The target was a NUDIX hydrolase from Bacillaceae, possibly a single domain of the full protein. Its site spanned strands, loops and short stretches of helix, and presented a mixture of aromatic, aliphatic and charged side chains.

Target sequence: MKVRQAVGAIVRVGKEYILILKTKINTTEGKKVIQGEWDFIKGGVEKTDSTPCEAVLRELKEETGKDTFYVIKEYEEKISFNFPQGIAGKVGYDSQVTTMFLMEYKGDIKDWLPQDDEIGEIGIFKKEEVLRKLAHEESREYFKKHCL

Starting sequence of the 73-residue minibinder: SLQALFDEALRRMLPRAPPKKRQIVIEVMRDFAREHGLRFREGGAAASDGDDDDPAAAEQIREYMRYFFQLFN

In silico complex, binder last:
Amino acid sequence: MKVRQAVGAIVRVGKEYILILKTKINTTEGKKVIQGEWDFIKGGVEKTDSTPCEAVLRELKEETGKDTFYVIKEYEEKISFNFPQGIAGKVGYDSQVTTMFLMEYKGDIKDWLPQDDEIGEIGIFKKEEVLRKLAHEESREYFKKHCL
Amino acid sequence: SLQALFDEALRRMLPRAPPKKRQIVIEVMRDFAREHGLRFREGGAAASDGDDDDPAAAEQIREYMRYFFQLFN
């Protein structure tokens, strides 16, 4: 029925990987600082996006302020799940499908400053460190399956 | 304990929820707390003496975190 479309980016710089740490949120009372959790750059597909590829490039630009990313590949395996019945009615979607991309950053990492005011830190990690940094099980499982 | 896991889940989810989704998280978790006799505290305050040994309920809390974190992006 209603499917929420999303995208995610596994971003490489050479043999290393870029993760983000979101530490600021907007609330009805202004911005608050929270303890962050490391993850890939992810976001929902908007109606102005013509393709998932356009959506992921837009999200990367929004989160990092950079446009020097290129797609290495779109993974065939998508992350999909059905919302439990009690949640589906409240969120307005029956399921979510996330299209995952492997991306290369071609810019200078010294110029990397967060542009989205939700991001507190950007980190570059060796492959063997990524699993320890990723806070969410689904992100860890995906990385383990597709990047190790 | 189940109360401690519930409080930790709230502590992780509520600050990260976009404003439009925050009320949904609150409603789902409030209903869960009522069903299982847990105290509900927005903001994930300190643990209490809730039901200590309910593996099915504990797994449901973990599943809710998975679903909601996917929605927050």
């Amino acid at each position: 029925m209603k499917v929420r479309q999303a995208v995610g980016a596994i971003v490489r710089v050479g043999k290393e990987y870029i993760l983000i740490l979101k530490t600021k949120i907007n609330t009805t009372e202004g911005k608050k600082v929270i303890q962050g959790e490391w993850d890939f750059i992810k976001g929902g597909v908007e109606k102005t996006d013509s393709t998932p590829c356009e959506a992921v490039l837009r999200e990367l630009k929004e989160e990092t302020g950079k446009d020097t990313f290129y797609v290495i590949k779109e993974y065939e395996e998508k992350i999909s799940f059905n919302f439990p019945q009690g949640i589906a009615g409240k969120v307005g979607y029956d399921s979510q499908v996330t299209t995952m991309f492997l991306m290369e950053y071609k810019g200078d990492i010294k110029d990397w400053l967060p542009q989205d005011d939700e991001i507190g830190e950007i980190g570059i990690f060796k492959k063997e460190e990524v699993l320890r940094k990723l806070a969410h099980e689904e992100s860890r499982e995906y990385f383990k399956k597709h990047c190790l | 304990s189940l109360q401690a896991l519930f409080d930790e889940a709230l502590r992780r989810m509520l600050p990260r929820a976009p404003p439009k989704k925050r009320q949904i998280v609150i409603e789902v978790m409030r209903d869960f707390a009522r069903e299982h006799g847990l105290r509900f505290r927005e903001g994930g305050a300190a643990a209490s003496d809730g039901d200590d040994d309910d593996p099915a309920a504990a797994e449901q809390i973990r599943e809710y975190m998975r679903y909601f974190f996917q929605l927050f992006n």

All structures and effects on binding were computed rather than measured. Each variant was made from, and compared with, the best design up to that point, termed the baseline. The first baseline was the starting design, which could not be placed reliably on the target. Mutated positions always belong to the binder.

## Variant 1

The variant carrying Pro15 to Arg and Arg16 to Val in helix 1, with Gln70 to Phe and Leu71 to Ile in helix 3, was predicted to be a worse binder than the baseline. Neither design had a dependable binding mode, so contacts could not explain the difference. The starting design was retained.

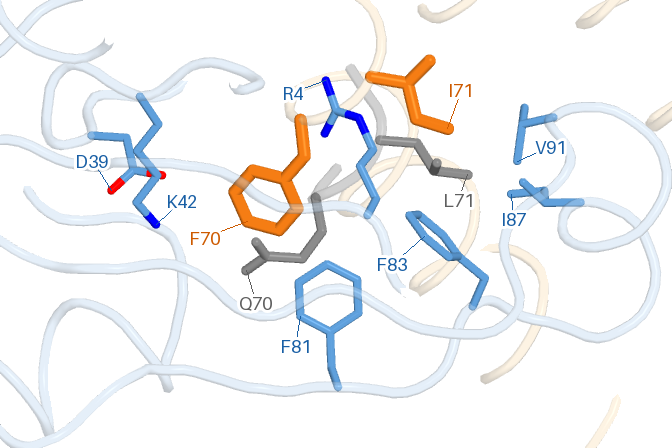
Gln70 to Phe and Leu71 to Ile with target Arg4, Phe81, Phe83 and Val91; in close-ups, old side chains are gray, new ones orange and target residues blue. Here and below, any dashes link polar atoms that lie close in one sampled model; some don't hold up in repeat predictions, and the text doesn't count them.

## Variant 2

With Pro15 to Glu, the loop mutation Glu42 to Gln, Tyr67 to Phe and Phe69 to Leu, the design was expected to bind less avidly than the baseline. Its position on the target remained uncertain, leaving no interface to interpret, and the mutations were discarded.

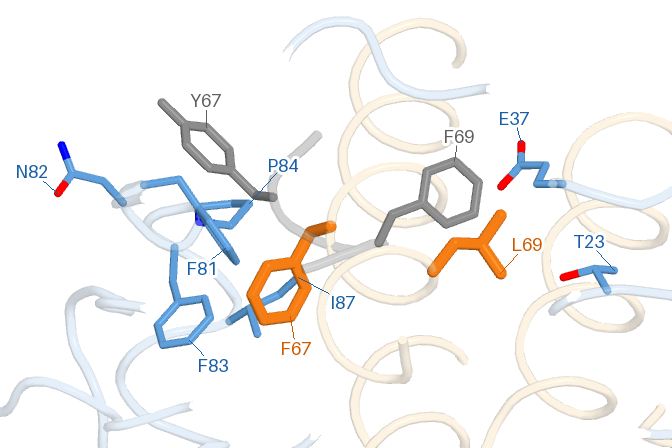
Tyr67 to Phe and Phe69 to Leu with target Glu37, Phe81, Phe83 and Pro84.

## Variant 3

When the binder took on Glu27 to Arg in helix 2, Gln70 to Tyr and Leu71 to Asn, its predicted engagement with the target was impaired. Again no reliable complex emerged from which to assign a cause, and the baseline stood.

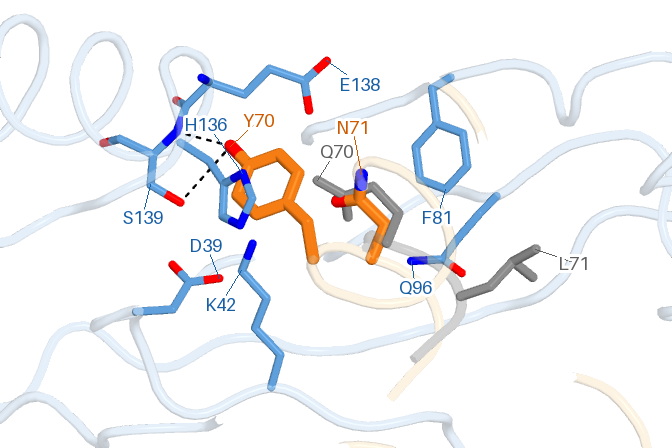
Gln70 to Tyr and Leu71 to Asn with target Asp39, Lys42, Phe81 and Glu138.

## Variant 4

Introducing Leu71 to Phe greatly increased the predicted affinity. The binder now adopted a defined position, with Phe71, near the end of helix 3, nestled against target Arg4, Phe83, Val91 and Tyr93. A broad aromatic ring probably suited this patch, being able to meet both its hydrophobic side chains and the flat face of the arginine. Leucine, although also nonpolar, offers less surface. This variant became the baseline.

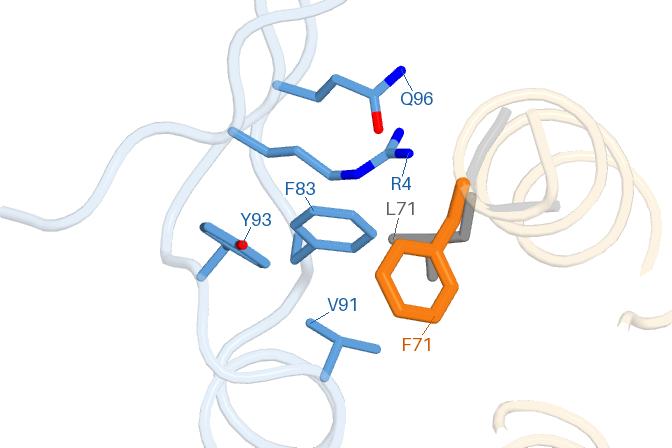
Leu71 to Phe with target Arg4, Phe83, Val91 and Tyr93.

## Variant 5

The Glu27 to Pro variant was a worse binder than the baseline in the predictions. Glu27 had rested against target Lys90, which proline only grazed. Proline removed a negative charge near the lysine and lacks the backbone NH needed within a helix, and either effect could have contributed. Glu27 was retained.

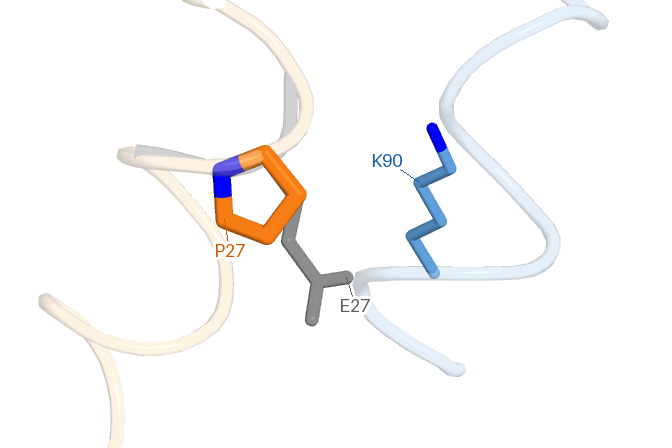
Glu27 to Pro with target Lys90.

## Variant 6

Combining Tyr64 to Ser, Phe69 to Met, Phe71 to Gly and Asn73 to Ile gave a design expected to bind far less avidly. In the baseline, Tyr64 met target Ile87 and Phe69 met target His136, while the terminal Asn73 lay against target Lys42 and hydrogen-bonded through its backbone to target Arg4. The variant could no longer be placed reliably and was dropped. Removal of the Phe71 ring was a plausible cause, though not an isolated one.

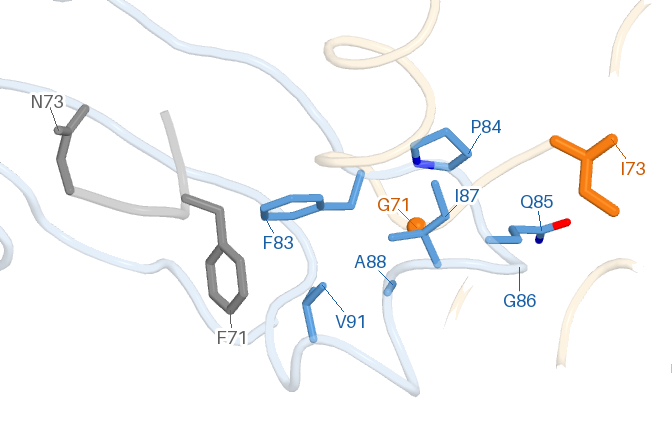
Phe71 to Gly and Asn73 to Ile, overlaid on the earlier design's pose, with target Phe83, Pro84, Ile87 and Val91.

## Variant 7

With Arg12 to Val, Tyr67 to Phe and Phe71 to Met, modelled engagement was severely impaired. Arg12, in helix 1, had formed a salt bridge with target Glu37, and Tyr67 had covered target Phe81, Phe83 and Pro84. The defined binding mode disappeared, and the variant was rejected. Flexible methionine may have been a poor substitute for the ring at position 71, although the other mutations confounded the comparison.

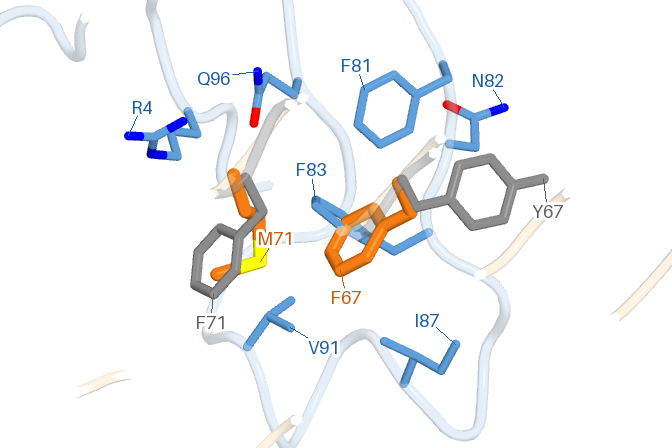
Tyr67 to Phe and Phe71 to Met, superimposed on the earlier design's pose, with target Arg4, Phe81, Phe83 and Val91.

## Variant 8

Introducing Gln70 to Tyr sharply decreased the computed affinity. Tyrosine preserved the contacts with target Phe81 and Glu138 and the backbone hydrogen bond to target Arg4, but the backbone bond to target Gln96 was lost. Binder Arg66 gained a salt bridge with target Glu138. These modest changes did not fully explain so large a decline; the bulky ring may have disturbed the seating of helix 3. Gln70 was kept.

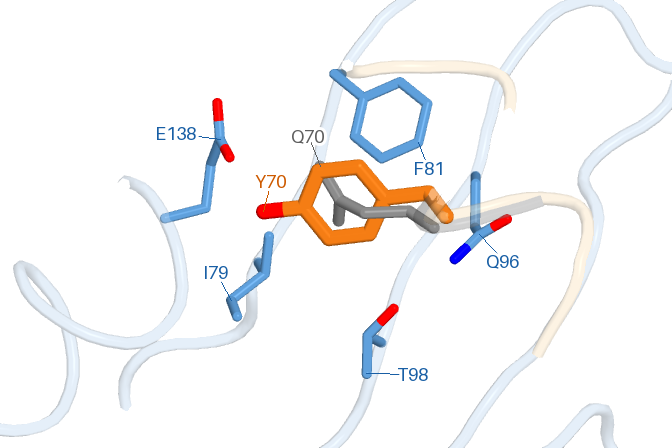
Gln70 to Tyr with target Phe81, Gln96 and Glu138.

## Variant 9

The Asn73 to Thr variant was predicted to be a much worse binder than the baseline. Threonine maintained the interactions with target Arg4 and Lys42 and added a main-chain hydrogen bond with target Gly44, while binder Arg66 again paired with target Glu138. The contacts therefore did not account for the result, and Asn73 was retained.

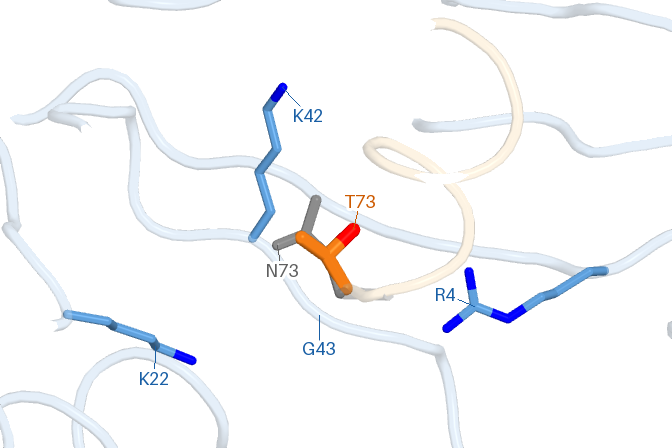
Asn73 to Thr with target Arg4, Lys22, Lys42 and Gly43.

## Variant 10

The design bearing Arg22 to Tyr, Val28 to Ile, Phe69 to Leu and Asn73 to His was expected to bind far less avidly. In helix 2 of the baseline, Arg22 had no persistent partner and Val28 leaned on target Ile87. Phe69 and Asn73 adjoined target His136 and Lys42, respectively. No trustworthy complex remained, so the decline could not be traced to any one mutation, and none was kept.

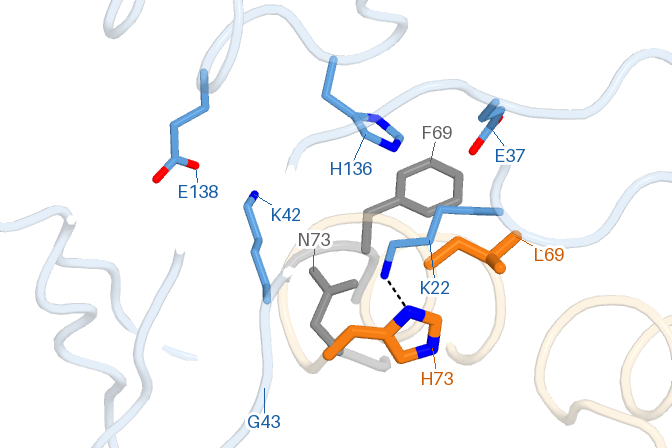
Asn73 to His and Phe69 to Leu with target Lys22, Lys42 and His136.

## Variant 11

When the binder took on Phe68 to Met, its predicted engagement was enhanced. Phe68, in helix 3, had only skimmed target Ile87 and Val91, whereas methionine settled against both. Its flexible chain probably followed this aliphatic surface better than a rigid ring. Binder Tyr64 also reached target Gly86, although binder Arg16 lost its contact with target Ile34 and its hydrogen bond to the backbone of target Gln35. This variant became the baseline.

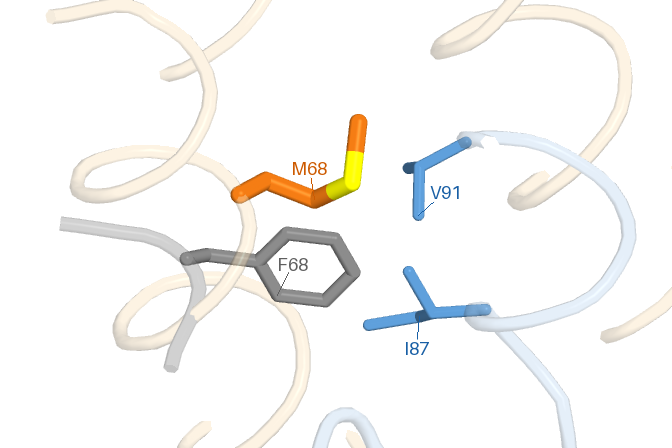
Phe68 to Met with target Ile87 and Val91.

## Variant 12

Introducing Tyr67 to Phe left the predicted affinity essentially unchanged. Both rings lay against target Phe81, Phe83 and Pro84, suggesting that the hydroxyl contributed little on this nonpolar surface. The baseline kept Tyr67.

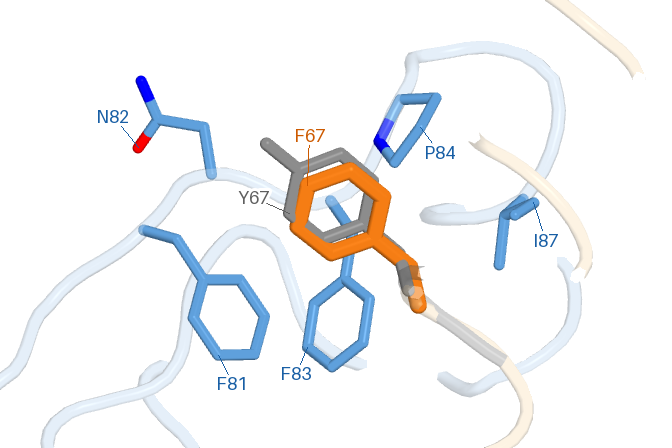
Tyr67 to Phe with target Phe81, Phe83 and Pro84.

## Variant 13

The variant with Pro15 to Ala, Glu27 to Asp and Tyr67 to Lys was modelled as a better binder than the baseline. Pro15 had contacted target Ile25, whereas alanine lightly brushed target Ile34 and may have regularized helix 1. Asp27 stayed against target Lys90. Lys67 met the same target residues as tyrosine, presumably through its hydrocarbon stem, so a ring appeared dispensable there. The gain could not be apportioned, and all three mutations were carried forward.

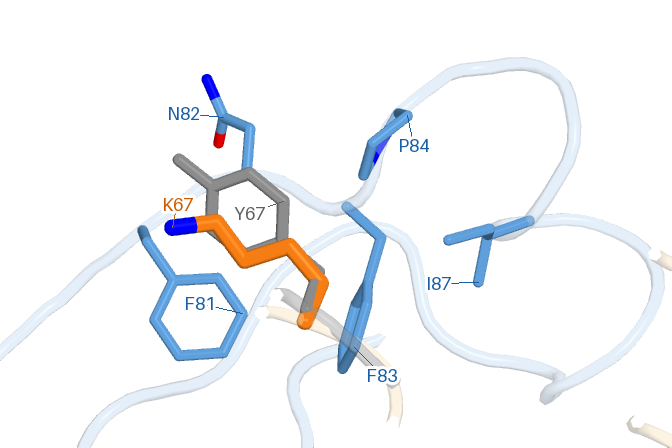
Tyr67 to Lys with target Phe81, Phe83 and Pro84.

## Variant 14

With Ala15 to Leu, Asp27 to Lys, Gln70 to Arg and Phe71 to Leu, the design was expected to bind much less avidly. Gln70 had hydrogen-bonded to target Glu138, and the backbones of both Gln70 and Phe71 to target Arg4. The variant lacked a credible binding mode and was discarded. Reversal of the earlier gain at position 71 was a likely contributor, and Lys27 may also have been repelled by target Lys90.

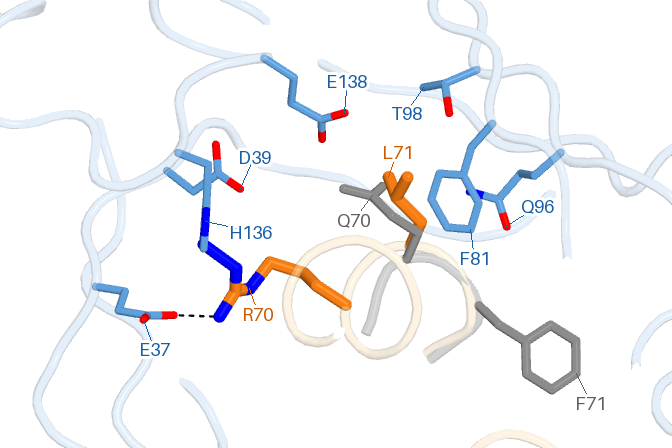
Phe71 to Leu and Gln70 to Arg with target Phe81, Gln96 and Glu138.

## Variant 15

When the binder acquired Arg16 to Met, Ile24 to Tyr, Phe69 to Tyr and Asn73 to Gln, its computed engagement was enhanced. Met16 stayed against target Thr23 but gave up the arginine's salt bridge with target Glu37. Tyr24, in helix 2, extended the contact with target Lys90 to Val91. Phe69 had by now only grazed target Glu37, whereas Tyr69 lay against target Lys22 and His136 and hydrogen-bonded to target Asp39.

Gln73 remained beside target Lys42, exchanging the backbone bond to target Arg4 for hydrogen bonds with target Lys22 and the main chain of target Gly44. Binder Tyr64 and Met68 lost touch with target Gly86 and Val91, respectively. The hydroxyl at 69 and the longer amide at 73 plausibly suited this charged region, but no mutation was tested alone. All four entered the baseline.

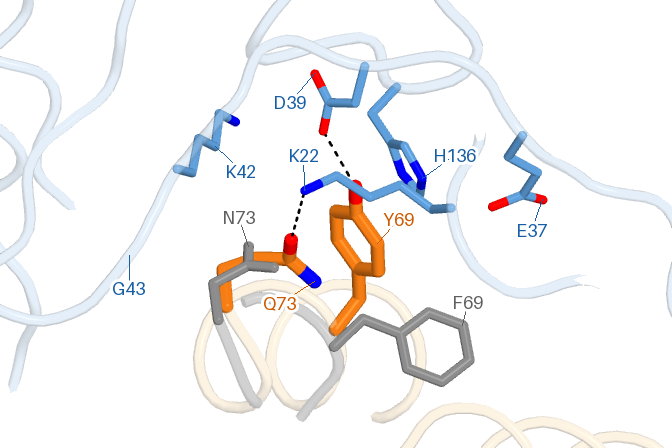
Asn73 to Gln and Phe69 to Tyr with target Lys22, Asp39, Lys42 and His136.

## Variant 16

Introducing Lys21 to Glu greatly decreased the predicted affinity. Lys21, in helix 2, sat near the like-charged target Arg4, so an acid might have seemed a natural partner. Instead, the binder could no longer be positioned with confidence. The contacts did not explain this, and Lys21 was retained.

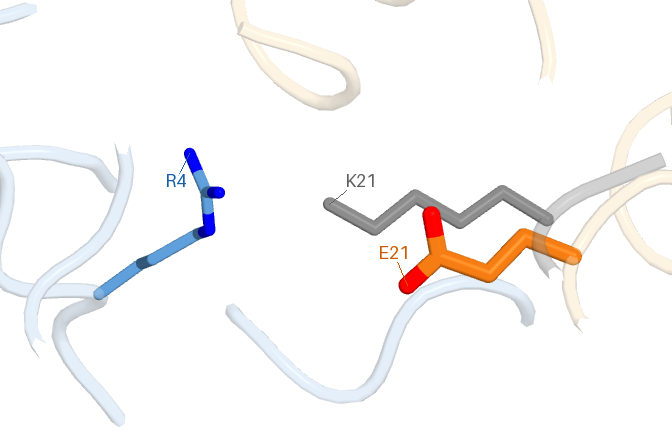
Lys21 to Glu with target Arg4.

## Variant 17

The Arg12 to Lys variant was predicted to be about as good a binder as the baseline. Lysine lost the salt bridge with target Glu37 and found no lasting partner, suggesting that this ion pair contributed little. The baseline kept Arg12.

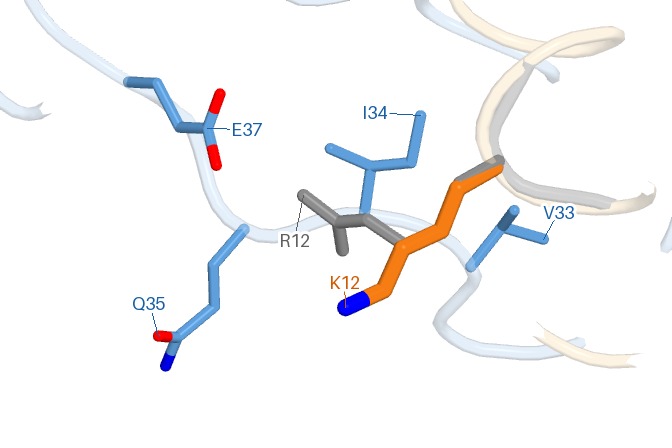
Arg12 to Lys with target Ile34, Gln35 and Glu37.

## Variant 18

The combination of Pro19 to Ala, Val28 to Phe and Tyr64 to Val was expected to bind far less avidly. Pro19 had only a glancing contact with target Glu118, while Val28 met target Ile87 and Lys90, and Tyr64 met target Pro84 and Ile87. No reliable complex formed, and the variant was rejected. Enlarging one neighbor of target Ile87 while shrinking another may have spoiled the fit, although the mutations were not separated.

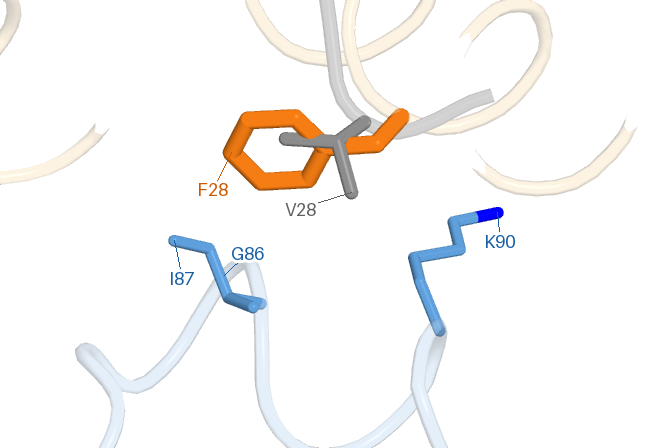
Val28 to Phe with target Gly86, Ile87 and Lys90.

## Variant 19

When the binder took on Asp27 to Glu, its predicted engagement was preserved. Either acid rested against target Lys90, so side-chain length seemed to matter little. The salt bridge between binder Arg12 and target Glu37 also disappeared, again without evident cost. Asp27 was retained.

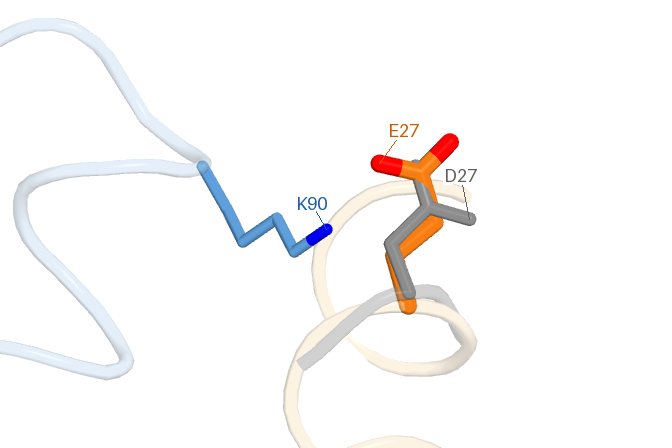
Asp27 to Glu with target Lys90.

## Final design and preferences of the target

The best design was variant 15, which had a confidently modelled interface and was predicted to bind far better than the starting design.

Final sequence: SLQALFDEALRRMLAMAPPKKRQYVIDVMRDFAREHGLRFREGGAAASDGDDDDPAAAEQIREYMRKMYQFFQ

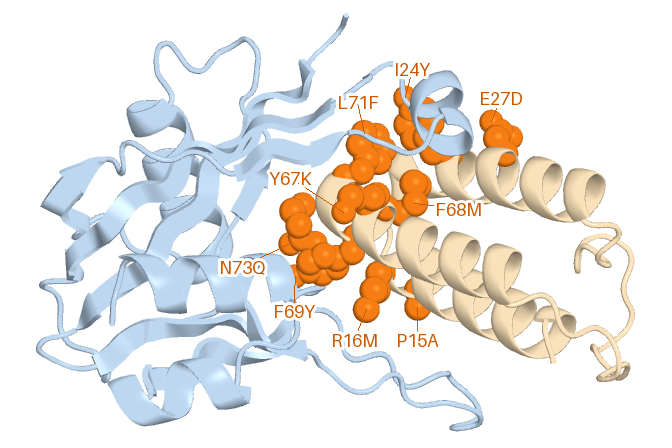
The whole final complex, with the target in pale blue, the binder in pale orange and side chains that differ from the start as orange spheres.

The predictions favored an interface centered on helix 3, above all on an aromatic Phe71 against target Arg4, Phe83, Val91 and Tyr93. Flexible, nonpolar Met68 was preferred to phenylalanine beside target Ile87, which also received binder Val28 and Tyr64. Position 67 accepted either a ring or the long chain of lysine over target Phe81, Phe83 and Pro84. Gln70 was favored over tyrosine. Tyr69 and Gln73 supplied hydrogen bonds to the polar region around target Lys22, Asp39 and Gly44, although their benefit was seen only in combination with other mutations.

On helix 2, the favored design surrounded target Lys90 with Tyr24, Val28, a salt bridge from Asp31 and either acid at position 27. On helix 1, Ala15 and Met16 provided nonpolar contact with target Thr23, Ile25 and Ile34, while the Arg12 salt bridge appeared dispensable. The predictions argued against Pro27, Tyr70, Thr73 and Glu21, and every variant that replaced Phe71 fared much worse. An added hydrogen bond or an apparently better charge match did not by itself ensure stronger predicted binding.